# Shaping a minibinder against a PqqD family chaperone

The target was a PqqD family peptide modification chaperone from Pontixanthobacter, possibly a single domain of it: MSAIRKASGEFIETDVDDETIIVSLASGELFSVKETGLAIWKLIDGSRDRGQLITALSAAYSVDETEIAYDIDAFLTDAARAGLLA

The starting binder was a 93-residue miniprotein: NNKKRVVVDAKDLTPDELFQILLKIYEEQKDLVLVVRIAPDTIQELEFFKDDDGEKRILLSNGKGSSIELVASESLPPALVDLIFRMYDHAQQ

The site lay on the target's strands and loops between Ile12 and Ser32, a stretch mixing nonpolar, polar and acidic side chains. All structures and binding effects here were computed, not measured, and could be mistaken.

Each trial mutated the best design so far, called the current lead, and was compared with it. Residues belong to the binder unless identified as the target's.

## Trial 1: leucine in place of Ser75, valine in place of Leu76, methionine in place of Ala79

Swapping in these mutations gave a weaker predicted binder. None of the original residues, all on helix 2, touched the target steadily, and the variant could not be placed with confidence, so contacts offered no explanation. The starting design remained the current lead.

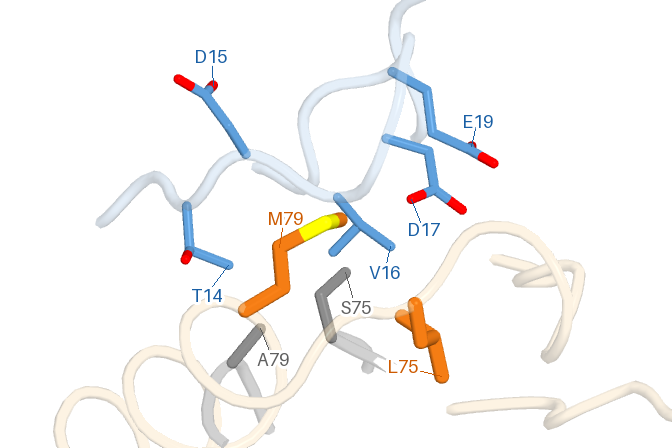
Leu75 and Met79, overlaid on the earlier pose near target Thr14 to Asp17, with old side chains gray, new ones orange and target residues blue. The close-ups each come from a single predicted structure, whose polar contacts are dashed; the text goes by what most predictions agree on, which may be fewer bonds.

## Trial 2: glutamine in place of Arg86, tyrosine in place of His90

For this pair, predicted binding was higher. Neither old helix 2 residue had a stable contact. Gln86 packed against target Ile12 and hydrogen-bonded to the backbone of target Glu13, while Tyr90 rested its ring on target Leu25.

The binder also shifted, adding hydrogen bonds from Gln44 and Asn62 to the target backbone and from Asp82 to target Thr14. The mutations shared the credit, and both were carried forward.

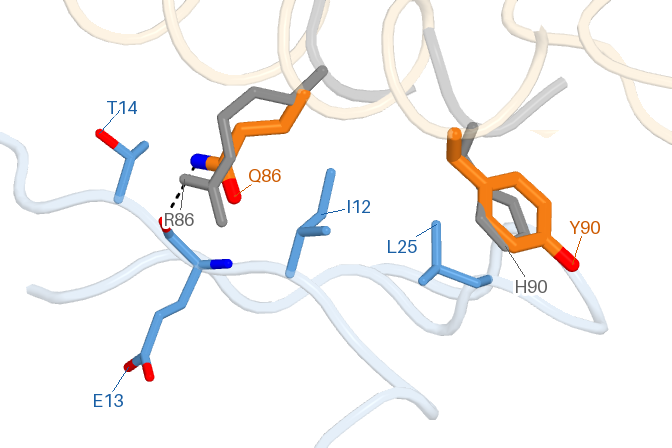
Gln86 and Tyr90 with target Ile12, Glu13, Thr14 and Leu25.

## Trial 3: lysine in place of Glu74, tyrosine in place of Met87

These mutations were a large loss for predicted binding. Glu74, in a loop, had made no lasting contact, whereas Met87 on helix 2 had packed against target Ile12. The variant had no reliable pose, leaving the charge reversal and the bulkier ring impossible to judge separately.

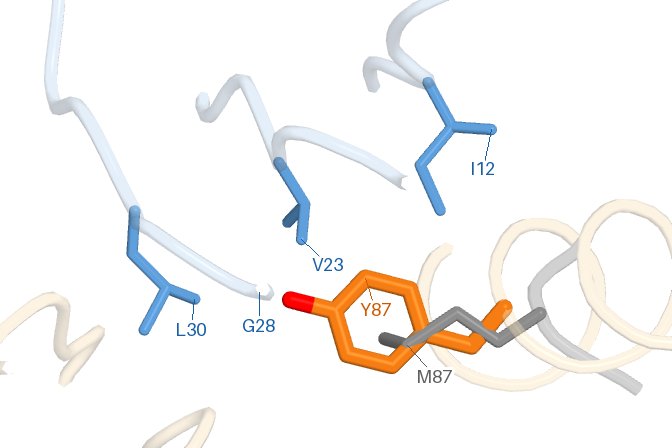
Tyr87, overlaid on the earlier pose, with target Ile12, Val23, Gly28 and Leu30.

## Trial 4: leucine in place of Gln44, lysine in place of Ser75, phenylalanine in place of Pro78

This variant greatly improved predicted binding and became the current lead. On strand 3, Leu44 traded glutamine's hydrogen bond to the backbone of target Gly28 for nonpolar packing on target Leu30. Lys75 only grazed target Val16 and Asp17. Phe78 made no consistent contact, although removing proline may have steadied helix 2.

Elsewhere, Ile68 gained packing on target Phe31 and Ser32, and Asn62 moved its backbone hydrogen bond from target Ser27 to Gly28. No one mutation could be credited.

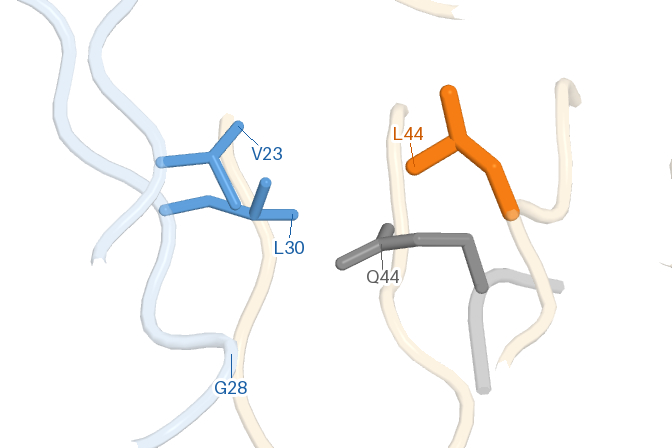
Leu44 with target Val23, Gly28 and Leu30.

## Trial 5: valine in place of Leu44, glutamine in place of Leu76, phenylalanine in place of Tyr90

This variant was predicted to bind less tightly than the current lead. The shorter Val44 no longer reached target Leu30, and Gln86 lost its backbone hydrogen bond, either of which could have mattered. Phe90 still covered target Leu25, while Gln76 pressed a polar side chain against nonpolar target Val16, which leucine had only brushed.

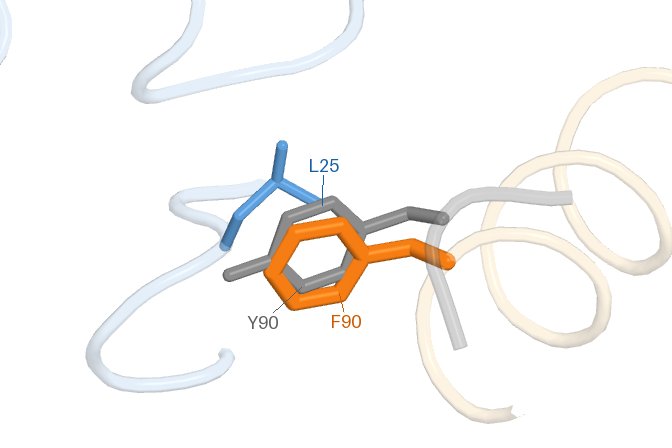
Phe90 with target Leu25.

## Trial 6: leucine in place of Ile68, histidine in place of Gln86

With these swaps, the binder ended up weaker in the prediction. On strand 5, Leu68 kept isoleucine's contacts with target Leu30, Phe31 and Ser32 but lost target Ile21. His86 still packed on target Ile12, without the hydrogen bond to the target backbone. Even similar side chains apparently differed enough in geometry to loosen the fit.

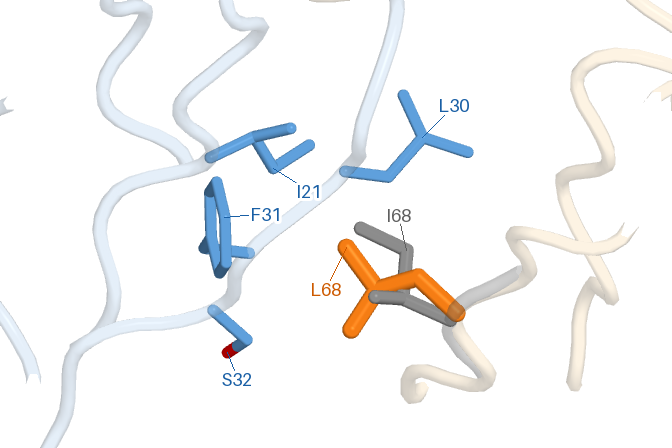
Leu68 with target Ile21, Leu30, Phe31 and Ser32.

## Trial 7: arginine in place of Lys75

For this mutation, predicted binding held steady. Arginine, like lysine, only skimmed target Val16 and Asp17, so one positive charge seemed as good as the other at this peripheral position. Lysine stayed.

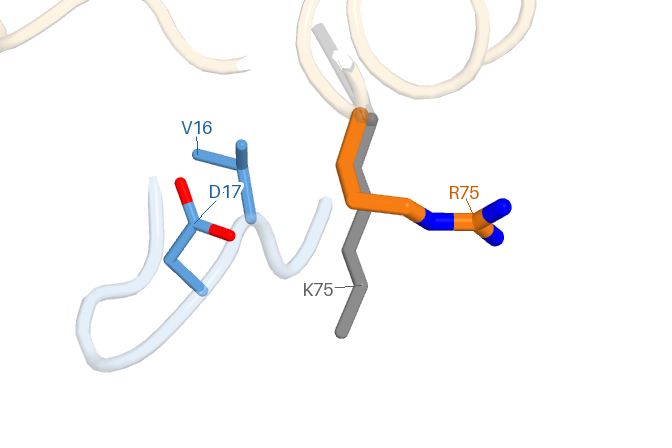
Arg75 with target Val16 and Asp17.

## Trial 8: phenylalanine in place of Leu60, histidine in place of Ser66, serine in place of Asp82

The combination was a major setback for predicted binding. Phe60 on strand 4 packed on target Ile21, which leucine had only grazed, and His66 leaned on target Glu29. However, the hydrogen bonds from loop residue Ser66 to the backbone of target Leu30 and from Asp82 to target Thr14 disappeared, as did that of Gln86. The added packing apparently could not replace them.

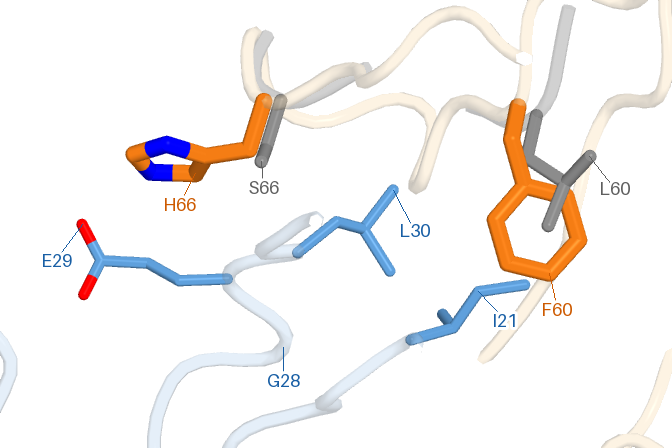
Phe60 and His66 with target Ile21, Gly28, Glu29 and Leu30.

## Trial 9: asparagine in place of Gln29, glycine in place of Ser66, phenylalanine in place of Leu70

These mutations sharply reduced predicted binding. Binder position 29, in a loop, had no regular contact either way. Gly66 lost serine's hydrogen bond to the target backbone, and on strand 5, Phe70 kept target Ile21 but exchanged target Glu19 for Val16. The missing bond, a more flexible loop or the larger ring could each have contributed.

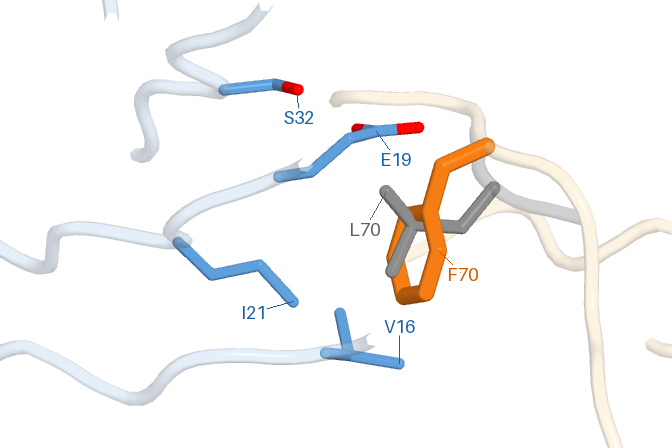
Phe70 with target Val16, Glu19, Ile21 and Ser32.

## Trial 10: isoleucine in place of Leu76

Taken alone, this mutation was expected to bind about as tightly as the current lead. Ile76 sat more fully on target Val16, while around target Thr14, Asp82 and Gln86 gained contacts and Leu83 lost its packing. These changes may have cancelled, and leucine was retained.

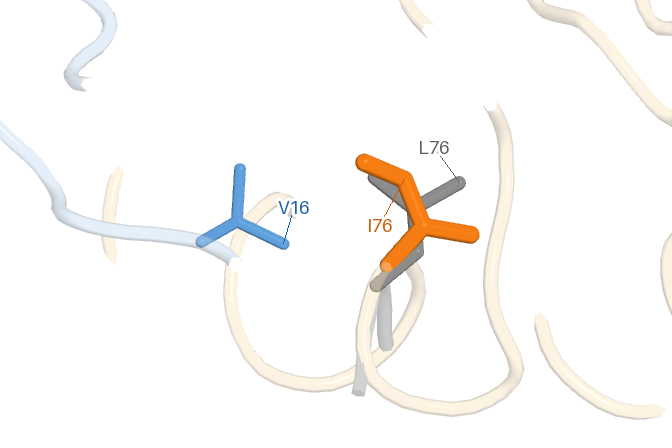
Ile76 with target Val16.

## Trial 11: arginine in place of Ser66, phenylalanine in place of Ala79, valine in place of Leu83

Swapping these in produced a much weaker predicted binder. Arg66 formed a salt bridge with target Glu29 but gave up the backbone hydrogen bond. Phe79 met target Thr14 and Ile21 instead of Val16, and Val83 scarcely reached the surface of target Ile12, Thr14 and Val23 that leucine had covered.

Ser73 and Asp82 also lost their hydrogen bonds to target Asp17 and Thr14, suggesting that helix 2 no longer seated properly.

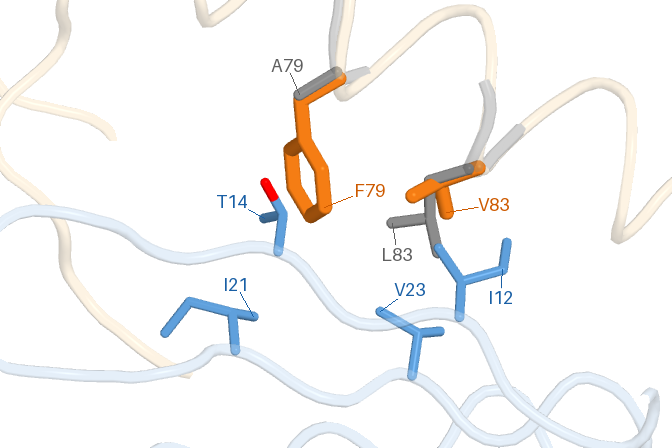
Phe79 and Val83, with the old binder overlaid on the new pose, near target Ile12, Thr14, Ile21 and Val23.

## Trial 12: glutamate in place of Asn62, glutamine in place of Leu76

For this pair, predicted binding was far lower. Loop residue Asn62 had hydrogen-bonded to the backbone of target Gly28, whereas Glu62 merely packed on target Gly28 and Leu30. Glutamate cannot donate a hydrogen bond as asparagine does, and its charge probably suited this acidic region poorly. Gln76 again lay against target Val16 and may have added to the cost.

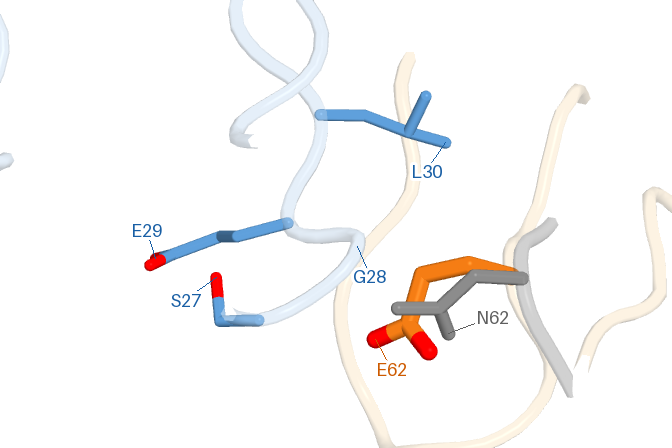
Glu62 with target Ser27, Gly28, Glu29 and Leu30.

## Trial 13: arginine in place of Lys75, isoleucine in place of Leu83

This pair made little difference to predicted binding and was not kept. Arg75 remained peripheral. Ile83 held on to target Thr14 and exchanged target Ile12 and Val23 for Ile21, suggesting that an equally large nonpolar residue could find alternative packing. Gln86 lost its backbone hydrogen bond, so that bond was not indispensable.

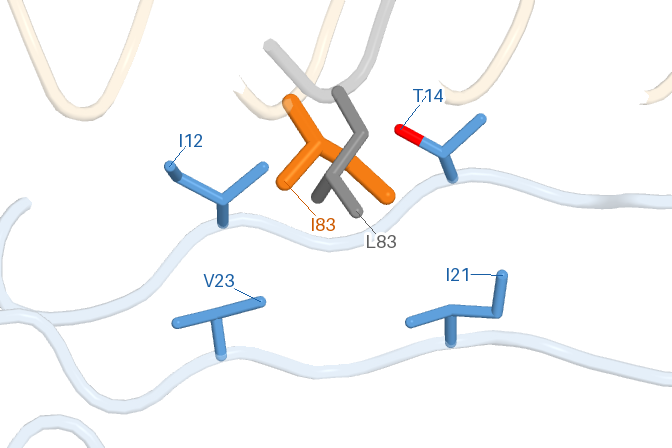
Ile83 with target Ile12, Thr14, Ile21 and Val23.

## Trial 14: alanine in place of Leu44, glycine in place of Ala79

This variant reduced predicted binding. Ala44 fell short of target Leu30, and Gly79 gave up packing on target Val16, although its backbone hydrogen-bonded to target Thr14. Leu60 and Leu76 picked up packing on those vacated surfaces, apparently without fully compensating. Glycine may also have destabilized the helix.

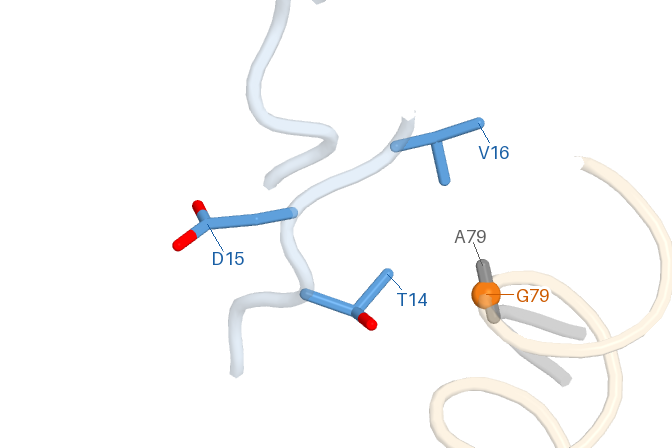
Gly79 with target Thr14, Asp15 and Val16.

## Trial 15: tyrosine in place of Met87

Taken alone, this mutation was predicted to bind more tightly, and it became the current lead. Methionine had packed on target Ile12 and Val23, and the broad tyrosine ring extended that coverage to target Leu25, plausibly burying more nonpolar surface. Leu76 settled onto target Val16, while Leu44 and Leu70 eased away from target Leu30 and Glu19, respectively.

The loss in trial 3 therefore probably reflected Lys74 or the earlier background, rather than tyrosine alone.

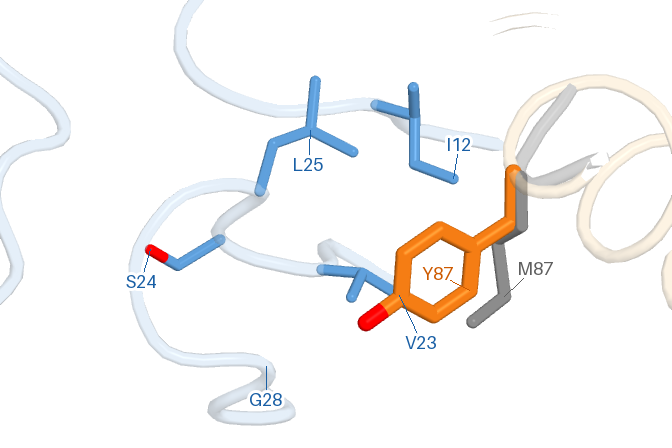
Tyr87 with target Ile12, Val23, Ser24, Leu25 and Gly28.

## Trial 16: arginine in place of Leu44, methionine in place of Ser61, isoleucine in place of Leu70

With these swaps, the binder ended up far weaker in the prediction. Arg44 brushed target Gly28 instead of Leu30, Met61 on strand 4 grazed target Leu30 as serine had, and Ile70 still packed on target Ile21. Such small contact changes did not explain the drop.

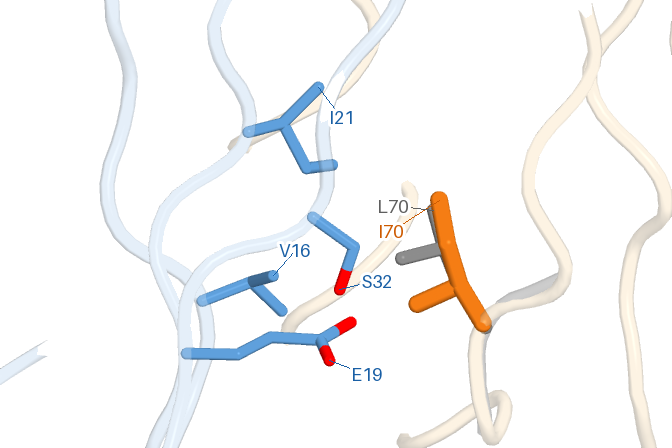
Ile70 with target Val16, Glu19, Ile21 and Ser32.

## Trial 17: isoleucine in place of Leu44, histidine in place of Ala79, valine in place of Leu83

For this set, predicted binding was much lower. Ile44 stayed marginal, and His79 kept target Val16 while adding a hydrogen bond to the backbone of target Asp15. Val83, however, retained only target Thr14, losing Ile12, Glu13 and Val23. As in trial 11, enlarging position 79 while shrinking position 83 seemed to spoil the helix's fit.

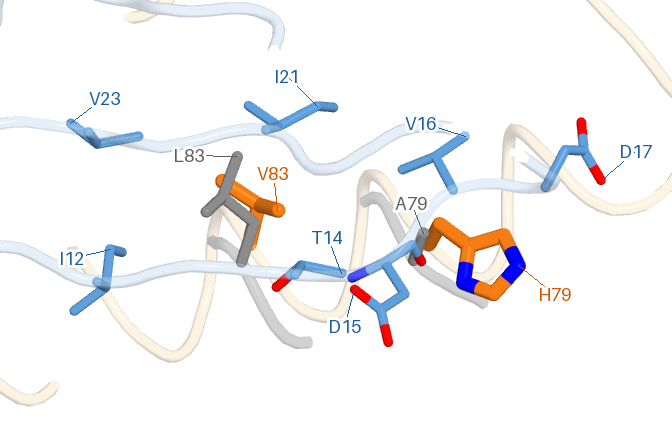
His79 and Val83 with target Ile12, Thr14 to Asp17, Ile21 and Val23.

## Trial 18: isoleucine in place of Leu70, isoleucine in place of Ala79

This pair was a large loss for predicted binding. The new residues kept their respective partners, target Ile21 and Val16. Lys75 gained a salt bridge with target Asp17, but Ser73 lost its hydrogen bond there and Leu76 lost its packing on target Val16. Extra bulk at position 79 may have displaced these neighbours, though Ile70 could also have been responsible.

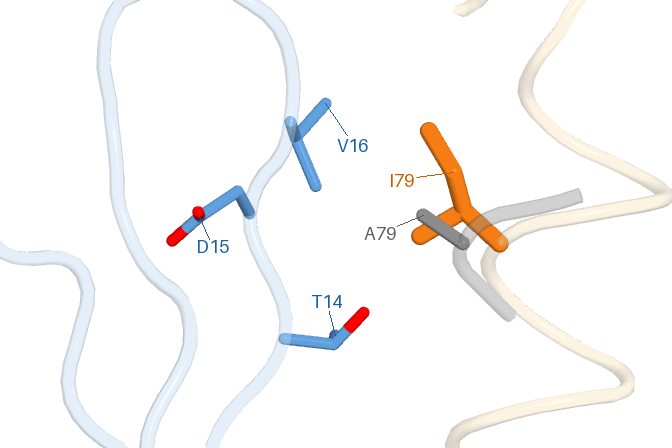
Ile79 with target Thr14, Asp15 and Val16.

## The final design

The best design came from trial 15: NNKKRVVVDAKDLTPDELFQILLKIYEEQKDLVLVVRIAPDTILELEFFKDDDGEKRILLSNGKGSSIELVASEKLPFALVDLIFQYYDYAQQ

It carried Leu44, Lys75, Phe78, Gln86, Tyr87 and Tyr90. Its interface was modelled with confidence, and its predicted binding was far better than that of the starting design.

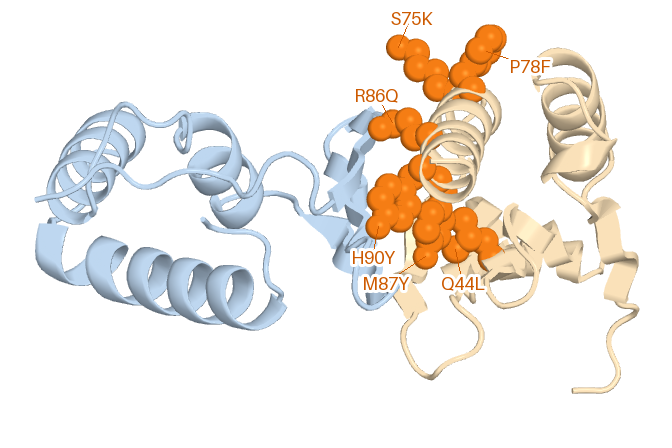
The final complex, with the target pale blue, the binder pale orange and the changed side chains as orange spheres.

## What this target wants from a binder

The predictions favored broad nonpolar coverage of target Ile12, Val23 and Leu25 by helix 2, using leucine or isoleucine at 83 and aromatic rings at 87 and 90. Tyr87 was the only gain traced to a single mutation. Against target Val16, they favored a small alanine at 79 and leucine or isoleucine at 76. From the binder's strands, Leu60, Ile68 and Leu70 covered target Ile21 and Leu30 to Ser32, with Leu44 at the margin.

Short and medium polar side chains completed the modelled interface. Asn62, Ser66 and Gln86 hydrogen-bonded to the target backbone, while Ser73 and Asp82 bonded to target Asp17 and Thr14. Position 75 accepted lysine or arginine.

The predictions argued against replacing Asn62 or Ser66, changing the size of Ala79, shortening Leu44 or Leu83, and altering Leu70, although these warnings all came from combined mutations. New salt bridges to the target's acidic residues did not rescue variants that had lost packing and hydrogen bonds.